Interviewer: The target is a C-type lectin domain-containing protein from Percomorphaceae, possibly a single domain of it. Its sequence is: RTHDSLLSCNKGEPHPYLTCDRGWEQHGGKCYYFSTSGRSWEESRYFCRRRGGDLVKIDSREEQMNFVDDHFWIGLTDVREEGKWLWVDGSPLDTSLTFWSGTEPDDWKDEHPDGEDCASMGEKHGAADLKCWFDRPCNMHQSIICEKPVEIGRY

The starting design is a 93-residue minibinder: MEKDVSKMSYEELVEYFRELEPMAEKIMKYFDENKNAPPEEIEKGLDILDLILRMIRRIVQRIHKIDKEMVKELKKLMKRIDYVVEILERRLQ

What is the site like?

Designer: It spans strands, loops and helices of the target, mixing charged residues such as Arg22, Glu25 and Arg39 with an aromatic and polar stretch from Tyr33 to Ser37. Every structure here is predicted, and every outcome is computed from the modelled interface rather than measured.

Interviewer: Each mutant is compared with the best design so far, the parent sequence. What does Glu86Lys do?

Designer: It ranks worse and is dropped. The mutation reverses a charge on the binder's third helix, but neither version is placed reliably on the target, so contacts cannot explain the result.

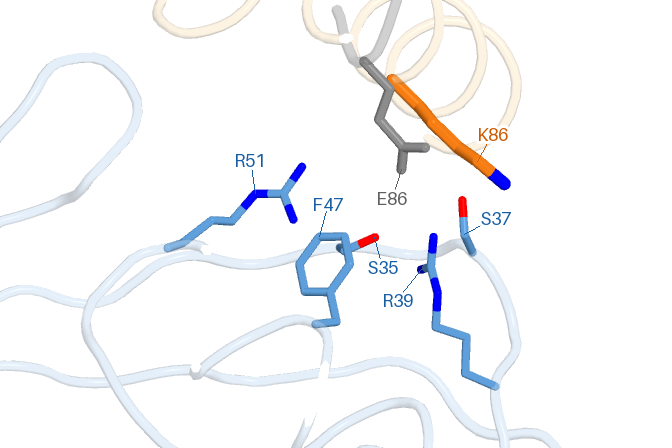
Glu86Lys, with the old side chain in gray, the new one in orange, and target residues including Ser37, Arg39 and Arg51 in blue. Each close-up shows one of several predicted models, with close polar atoms joined by dashes; the text follows the consensus of the predictions, so the two can differ.

Interviewer: And Arg57Lys, on the second helix?

Designer: That mutant is less likely to bind, by the model, so the starting design stays. Lysine keeps the positive charge and gives up arginine's broad hydrogen-bonding group, but without a trustworthy pose the cause is unclear.

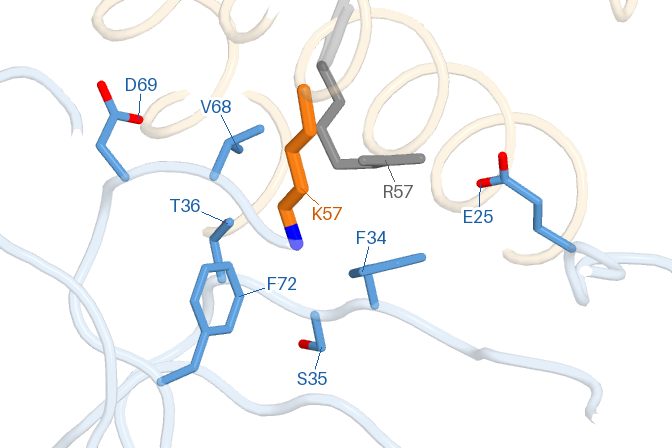
Arg57Lys, with target residues including Glu25, Phe34 and Asp69.

Interviewer: What about Lys75Tyr, on the third helix?

Designer: It ranks better and becomes the parent sequence. The binder now takes a definite pose, with Tyr75 resting against the target's Thr36 and hydrogen bonding to the backbone of its Asp70. Tyrosine plausibly suits this spot because it offers both a ring for packing and a hydroxyl for polar partners.

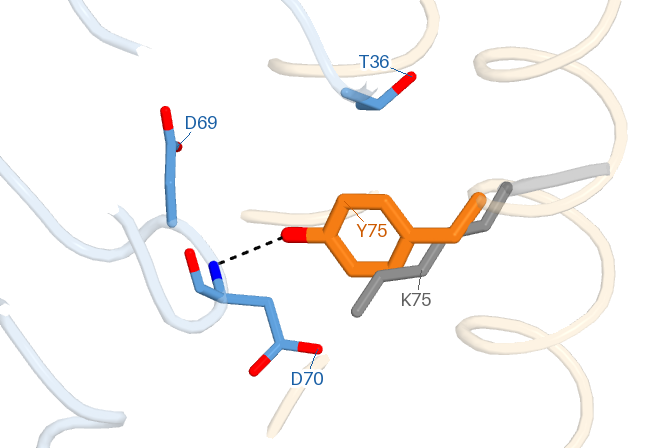
Lys75Tyr, with target residues Thr36, Asp69 and Asp70.

Interviewer: How does Arg54Leu fare?

Designer: It ranks far worse and is discarded. In the parent sequence, Arg54 on the second helix lies against the target's Glu25. With leucine, the model can no longer place the binder with confidence. A purely hydrophobic side chain may be a poor neighbour for that carboxylate.

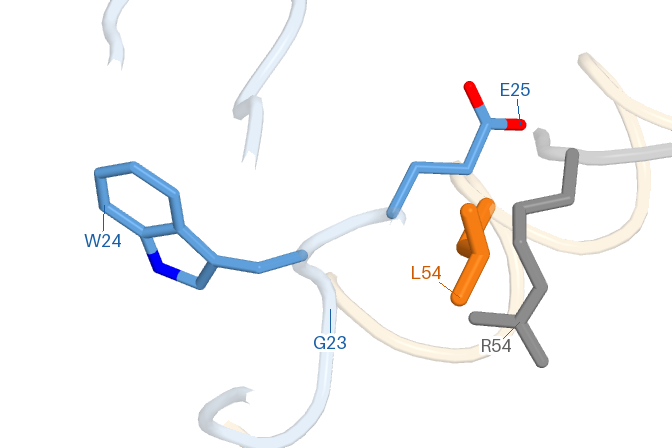
Arg54Leu, with target residues Gly23, Trp24 and Glu25.

Interviewer: What happens with Glu43Asn/Leu53Lys, both on the second helix?

Designer: The pair is predicted to improve binding greatly, and both are carried forward. Glu43 forms a salt bridge with the target's Arg22, whereas Asn43 hydrogen bonds to it, including through the backbone. Leu53 has no consistent partner, whereas Lys53 donates a hydrogen bond to the backbone of the target's Phe34.

Some contacts disappear: the binder's Gln61 draws away from the target's Val68, and the binder's Tyr75 and Lys79 lose their hydrogen bonds to the target's Asp70 and Thr36, respectively. The binder may be settling differently, and since the mutations come together, neither can take the credit alone.

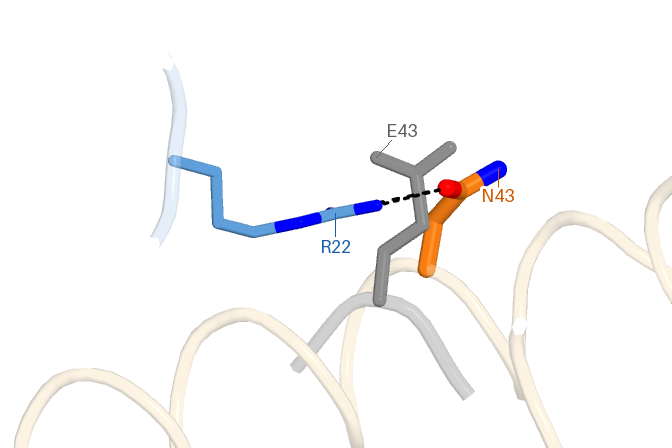
Glu43Asn, with target residue Arg22.

Interviewer: And Asp47Thr, one turn along from position 43?

Designer: It ranks about the same, so Asp47 stays. Aspartate makes a salt bridge with the target's Arg22, while the neutral threonine only grazes it. That charge pair seems dispensable, perhaps because the binder's Asn43 already engages the same arginine.

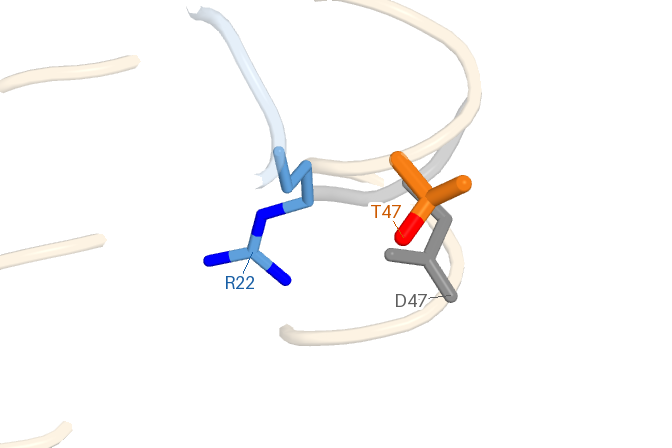
Asp47Thr, with target residue Arg22.

Interviewer: What does Asn43Glu/Arg57Tyr do?

Designer: This mutant is expected to be a much weaker binder and is not kept. In the parent sequence, Asn43 hydrogen bonds to the target's Arg22, while Arg57 forms salt bridges with the target's Glu25 and Asp69 and leans on its Phe34. The mutant has no reliable pose. Tyrosine cannot supply a positive charge between those acids, but position 43 also reverts, so the blame cannot be divided.

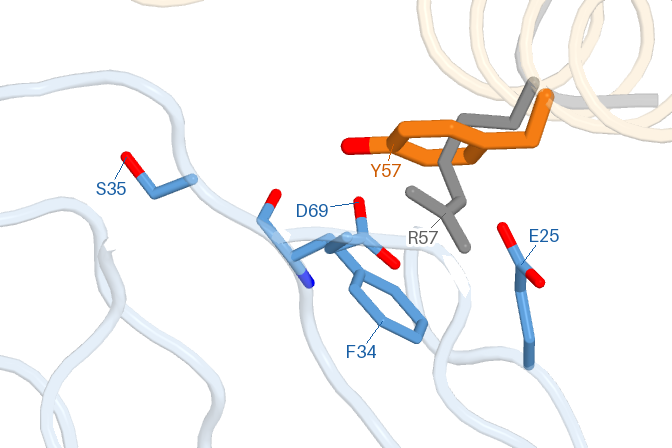
Arg57Tyr laid onto the earlier design's pose, with target residues Glu25, Phe34, Ser35 and Asp69.

Interviewer: How about Asp50Phe, also on the second helix?

Designer: It is expected to help, and it joins the parent sequence. Aspartate sits against the target's Arg22 and Gly23 without forming a salt bridge. Phenylalanine keeps those contacts and also reaches the target's Tyr33. The gain could come from the added packing or from removing a carboxylate that is costly to shield from water.

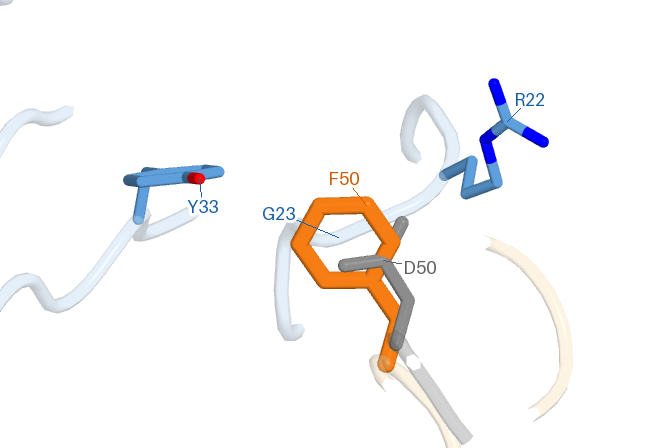
Asp50Phe, with target residues Arg22, Gly23 and Tyr33.

Interviewer: What comes of Arg54Gln?

Designer: Predicted binding is essentially unchanged, and Arg54 stays. Glutamine only brushes the target's Glu25, so neither arginine's closer contact nor its charge seems essential. Polarity may be why glutamine is tolerated where leucine is not, although those mutants have different parent sequences.

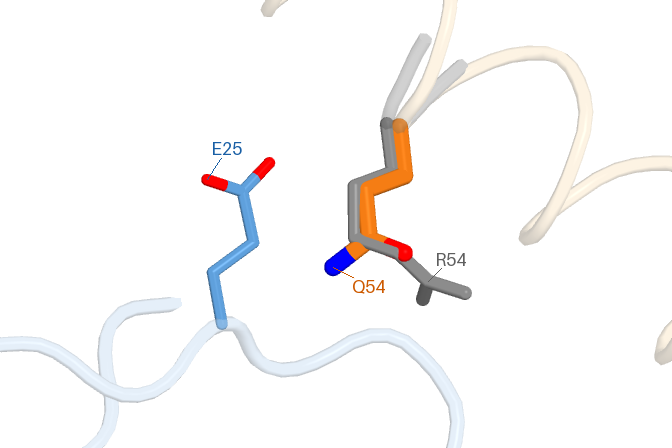
Arg54Gln, with target residue Glu25.

Interviewer: And Leu92Trp, near the end of the third helix?

Designer: It ranks level with the parent sequence and is left out. Leucine just skims the target's Arg22, and tryptophan finds no lasting contact, so its large ring apparently adds nothing to the interface.

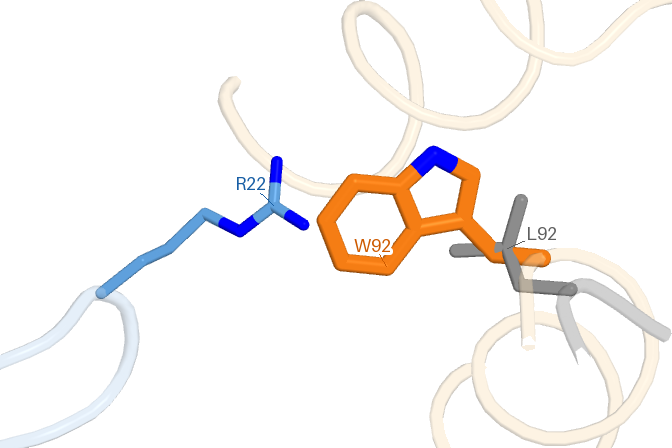
Leu92Trp, with target residue Arg22.

Interviewer: What does the model make of Phe50His?

Designer: The mutant is about as likely to bind, by the model, and Phe50 remains. Histidine's smaller, more polar ring lies against the same target residues, Arg22, Gly23 and Tyr33. The position does not appear to need a strongly hydrophobic side chain.

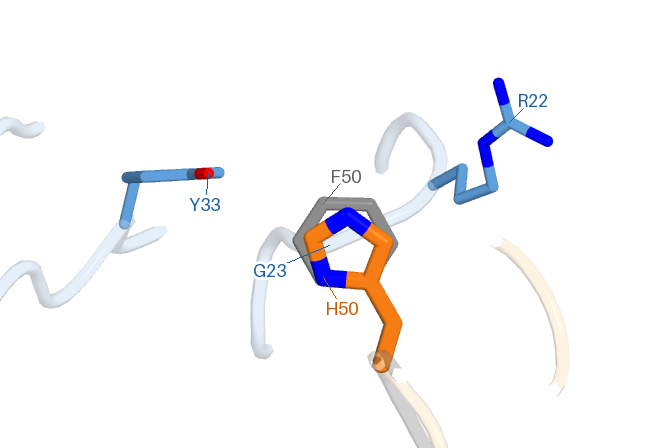
Phe50His, with target residues Arg22, Gly23 and Tyr33.

Interviewer: How does Glu86Arg compare?

Designer: It is predicted to impair binding, so Glu86 is kept. The glutamate hydrogen bonds to the target's Ser37 and forms a salt bridge with its Arg39. Arginine loses both and puts a positive charge beside that same Arg39. Repulsion is a likely cause, and it would fit the earlier Glu86Lys result too.

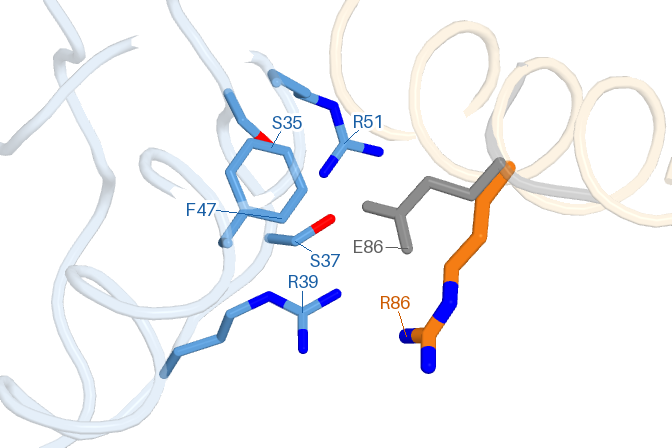
Glu86Arg, with target residues including Ser37, Arg39 and Arg51.

Interviewer: What about Leu92Gln?

Designer: The ranking hardly moves, and leucine stays. Both side chains make only glancing contact with the target's Arg22. With aliphatic, aromatic and polar residues all faring alike, position 92 looks peripheral.

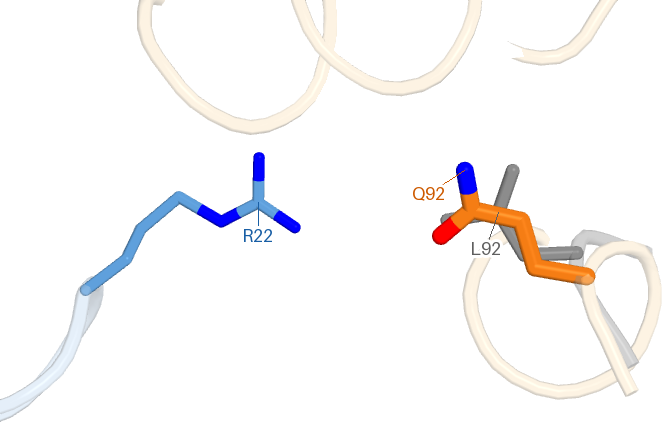
Leu92Gln, with target residue Arg22.

Interviewer: And Asp82Asn, on the third helix?

Designer: It is expected to hurt badly and is rejected. Asp82 hydrogen bonds to both the backbone and the side chain of the target's Thr36, and asparagine loses the backbone bond. The binder's Tyr75 also comes off that threonine. New contacts appear, from the binder's Lys68 to the target's His125 and from the binder's Glu86 to the target's Ser35, but they do not compensate.

A carboxylate accepts hydrogen bonds at both oxygens, while an amide replaces one with a donor. That small difference may be enough to unseat the helix.

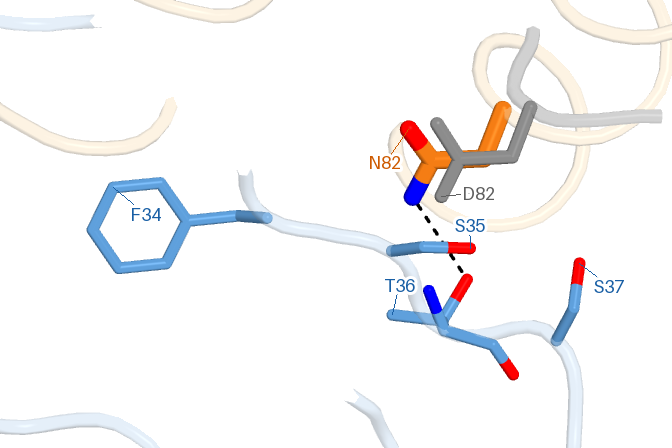
Asp82Asn, with target residues Phe34, Ser35, Thr36 and Ser37.

Interviewer: What happens with Arg54Tyr/Gln61Arg, on the second helix?

Designer: Together they leave predicted binding about where it is, and neither is adopted. Tyr54 lies against the target's Glu25, as arginine does. Gln61 only grazes the target's Asn66 and Val68, whereas the longer Arg61 hydrogen bonds to the backbone of the first and presses against the second. The added contacts bring no net gain, though the two mutations could be offsetting each other.

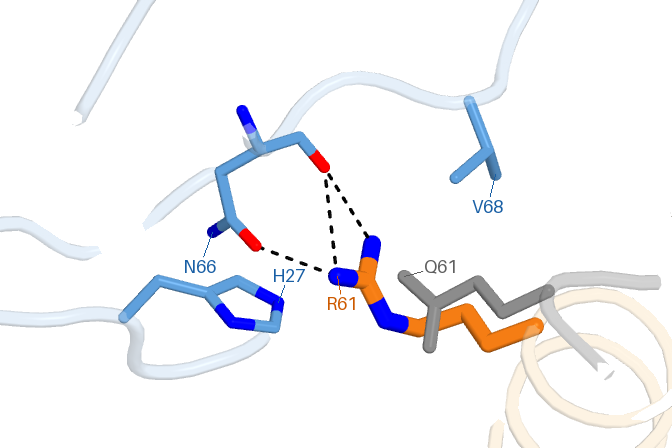
Gln61Arg, with target residues His27, Asn66 and Val68.

Interviewer: How does Lys7Asn fare?

Designer: It ranks much the same and is not carried forward. Position 7 is in a binder loop where neither residue keeps contact with the target, which probably explains why losing the charge matters so little.

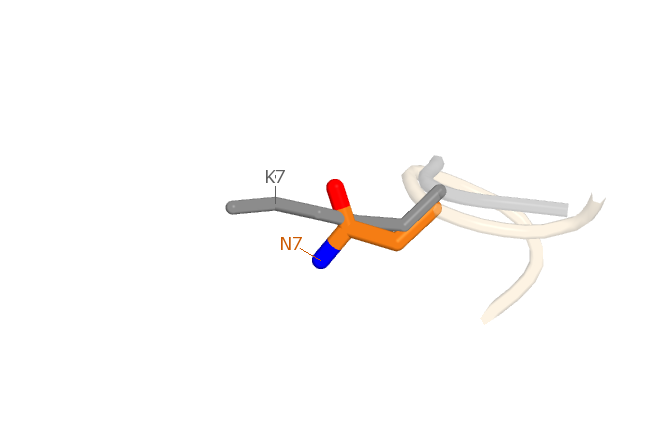
Lys7Asn, with no target residue close enough to be drawn.

Interviewer: And Phe50Ala?

Designer: No real change in binding is predicted, so Phe50 stays. Alanine loses the contact with the target's Tyr33 and only brushes its Arg22 and Gly23. Since alanine and histidine both match phenylalanine, the gain from Asp50Phe probably owes more to removing aspartate than to adding a ring.

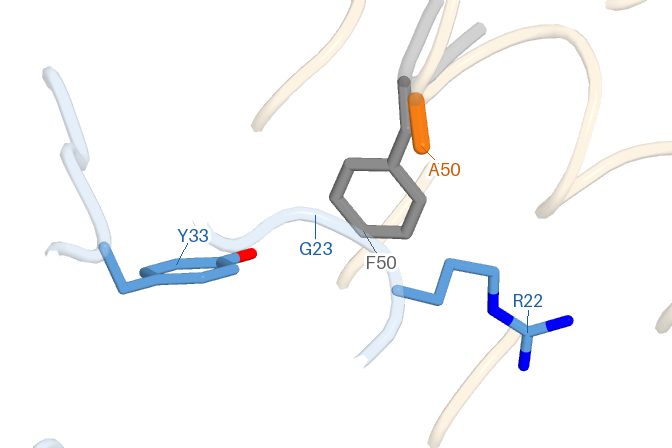
Phe50Ala, with target residues Arg22, Gly23 and Tyr33.

Interviewer: Which design is best overall?

Designer: The one carrying Glu43Asn/Asp50Phe/Leu53Lys/Lys75Tyr. It ranks far better than the start, and its interface is predicted with confidence. Its sequence is: MEKDVSKMSYEELVEYFRELEPMAEKIMKYFDENKNAPPEEINKGLDILFLIKRMIRRIVQRIHKIDKEMVKELYKLMKRIDYVVEILERRLQ

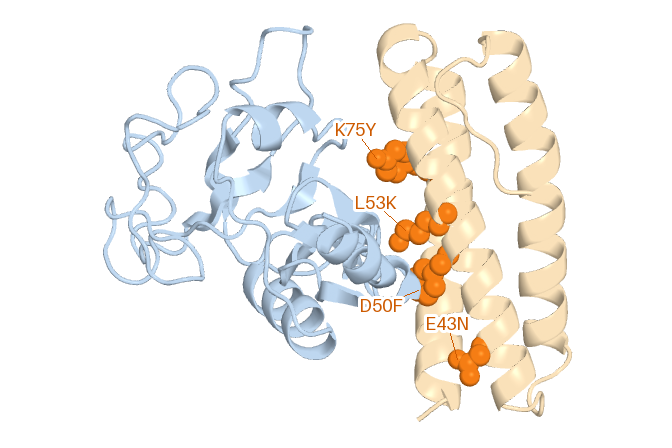
The whole final complex, with the target in pale blue, the binder in pale orange, and the side chains that differ from the start as orange spheres.

Interviewer: So what does this target want from a binder?

Designer: The predictions favor a largely polar face built from the binder's second and third helices. On the third, they favor aspartate at 82 to hydrogen bond with the target's Thr36, tyrosine at 75 against that same threonine, and an acid at 86 facing the target's Ser37 and Arg39. The binder's Glu89 also pairs with the target's Arg51, though no mutant tests it.

On the second helix, they favor Asn43 and Lys53 together, reaching the target's Arg22 and the backbone of its Phe34, and arginine at 57 between the target's Glu25 and Asp69. Position 50 does about equally well with phenylalanine, histidine or alanine. Binder positions 7, 47, 61 and 92 tolerate the changes tried.

They argue against an amide at 82, a positive charge at 86, aspartate at 50, replacing Arg57, and probably a purely hydrophobic side chain at 54.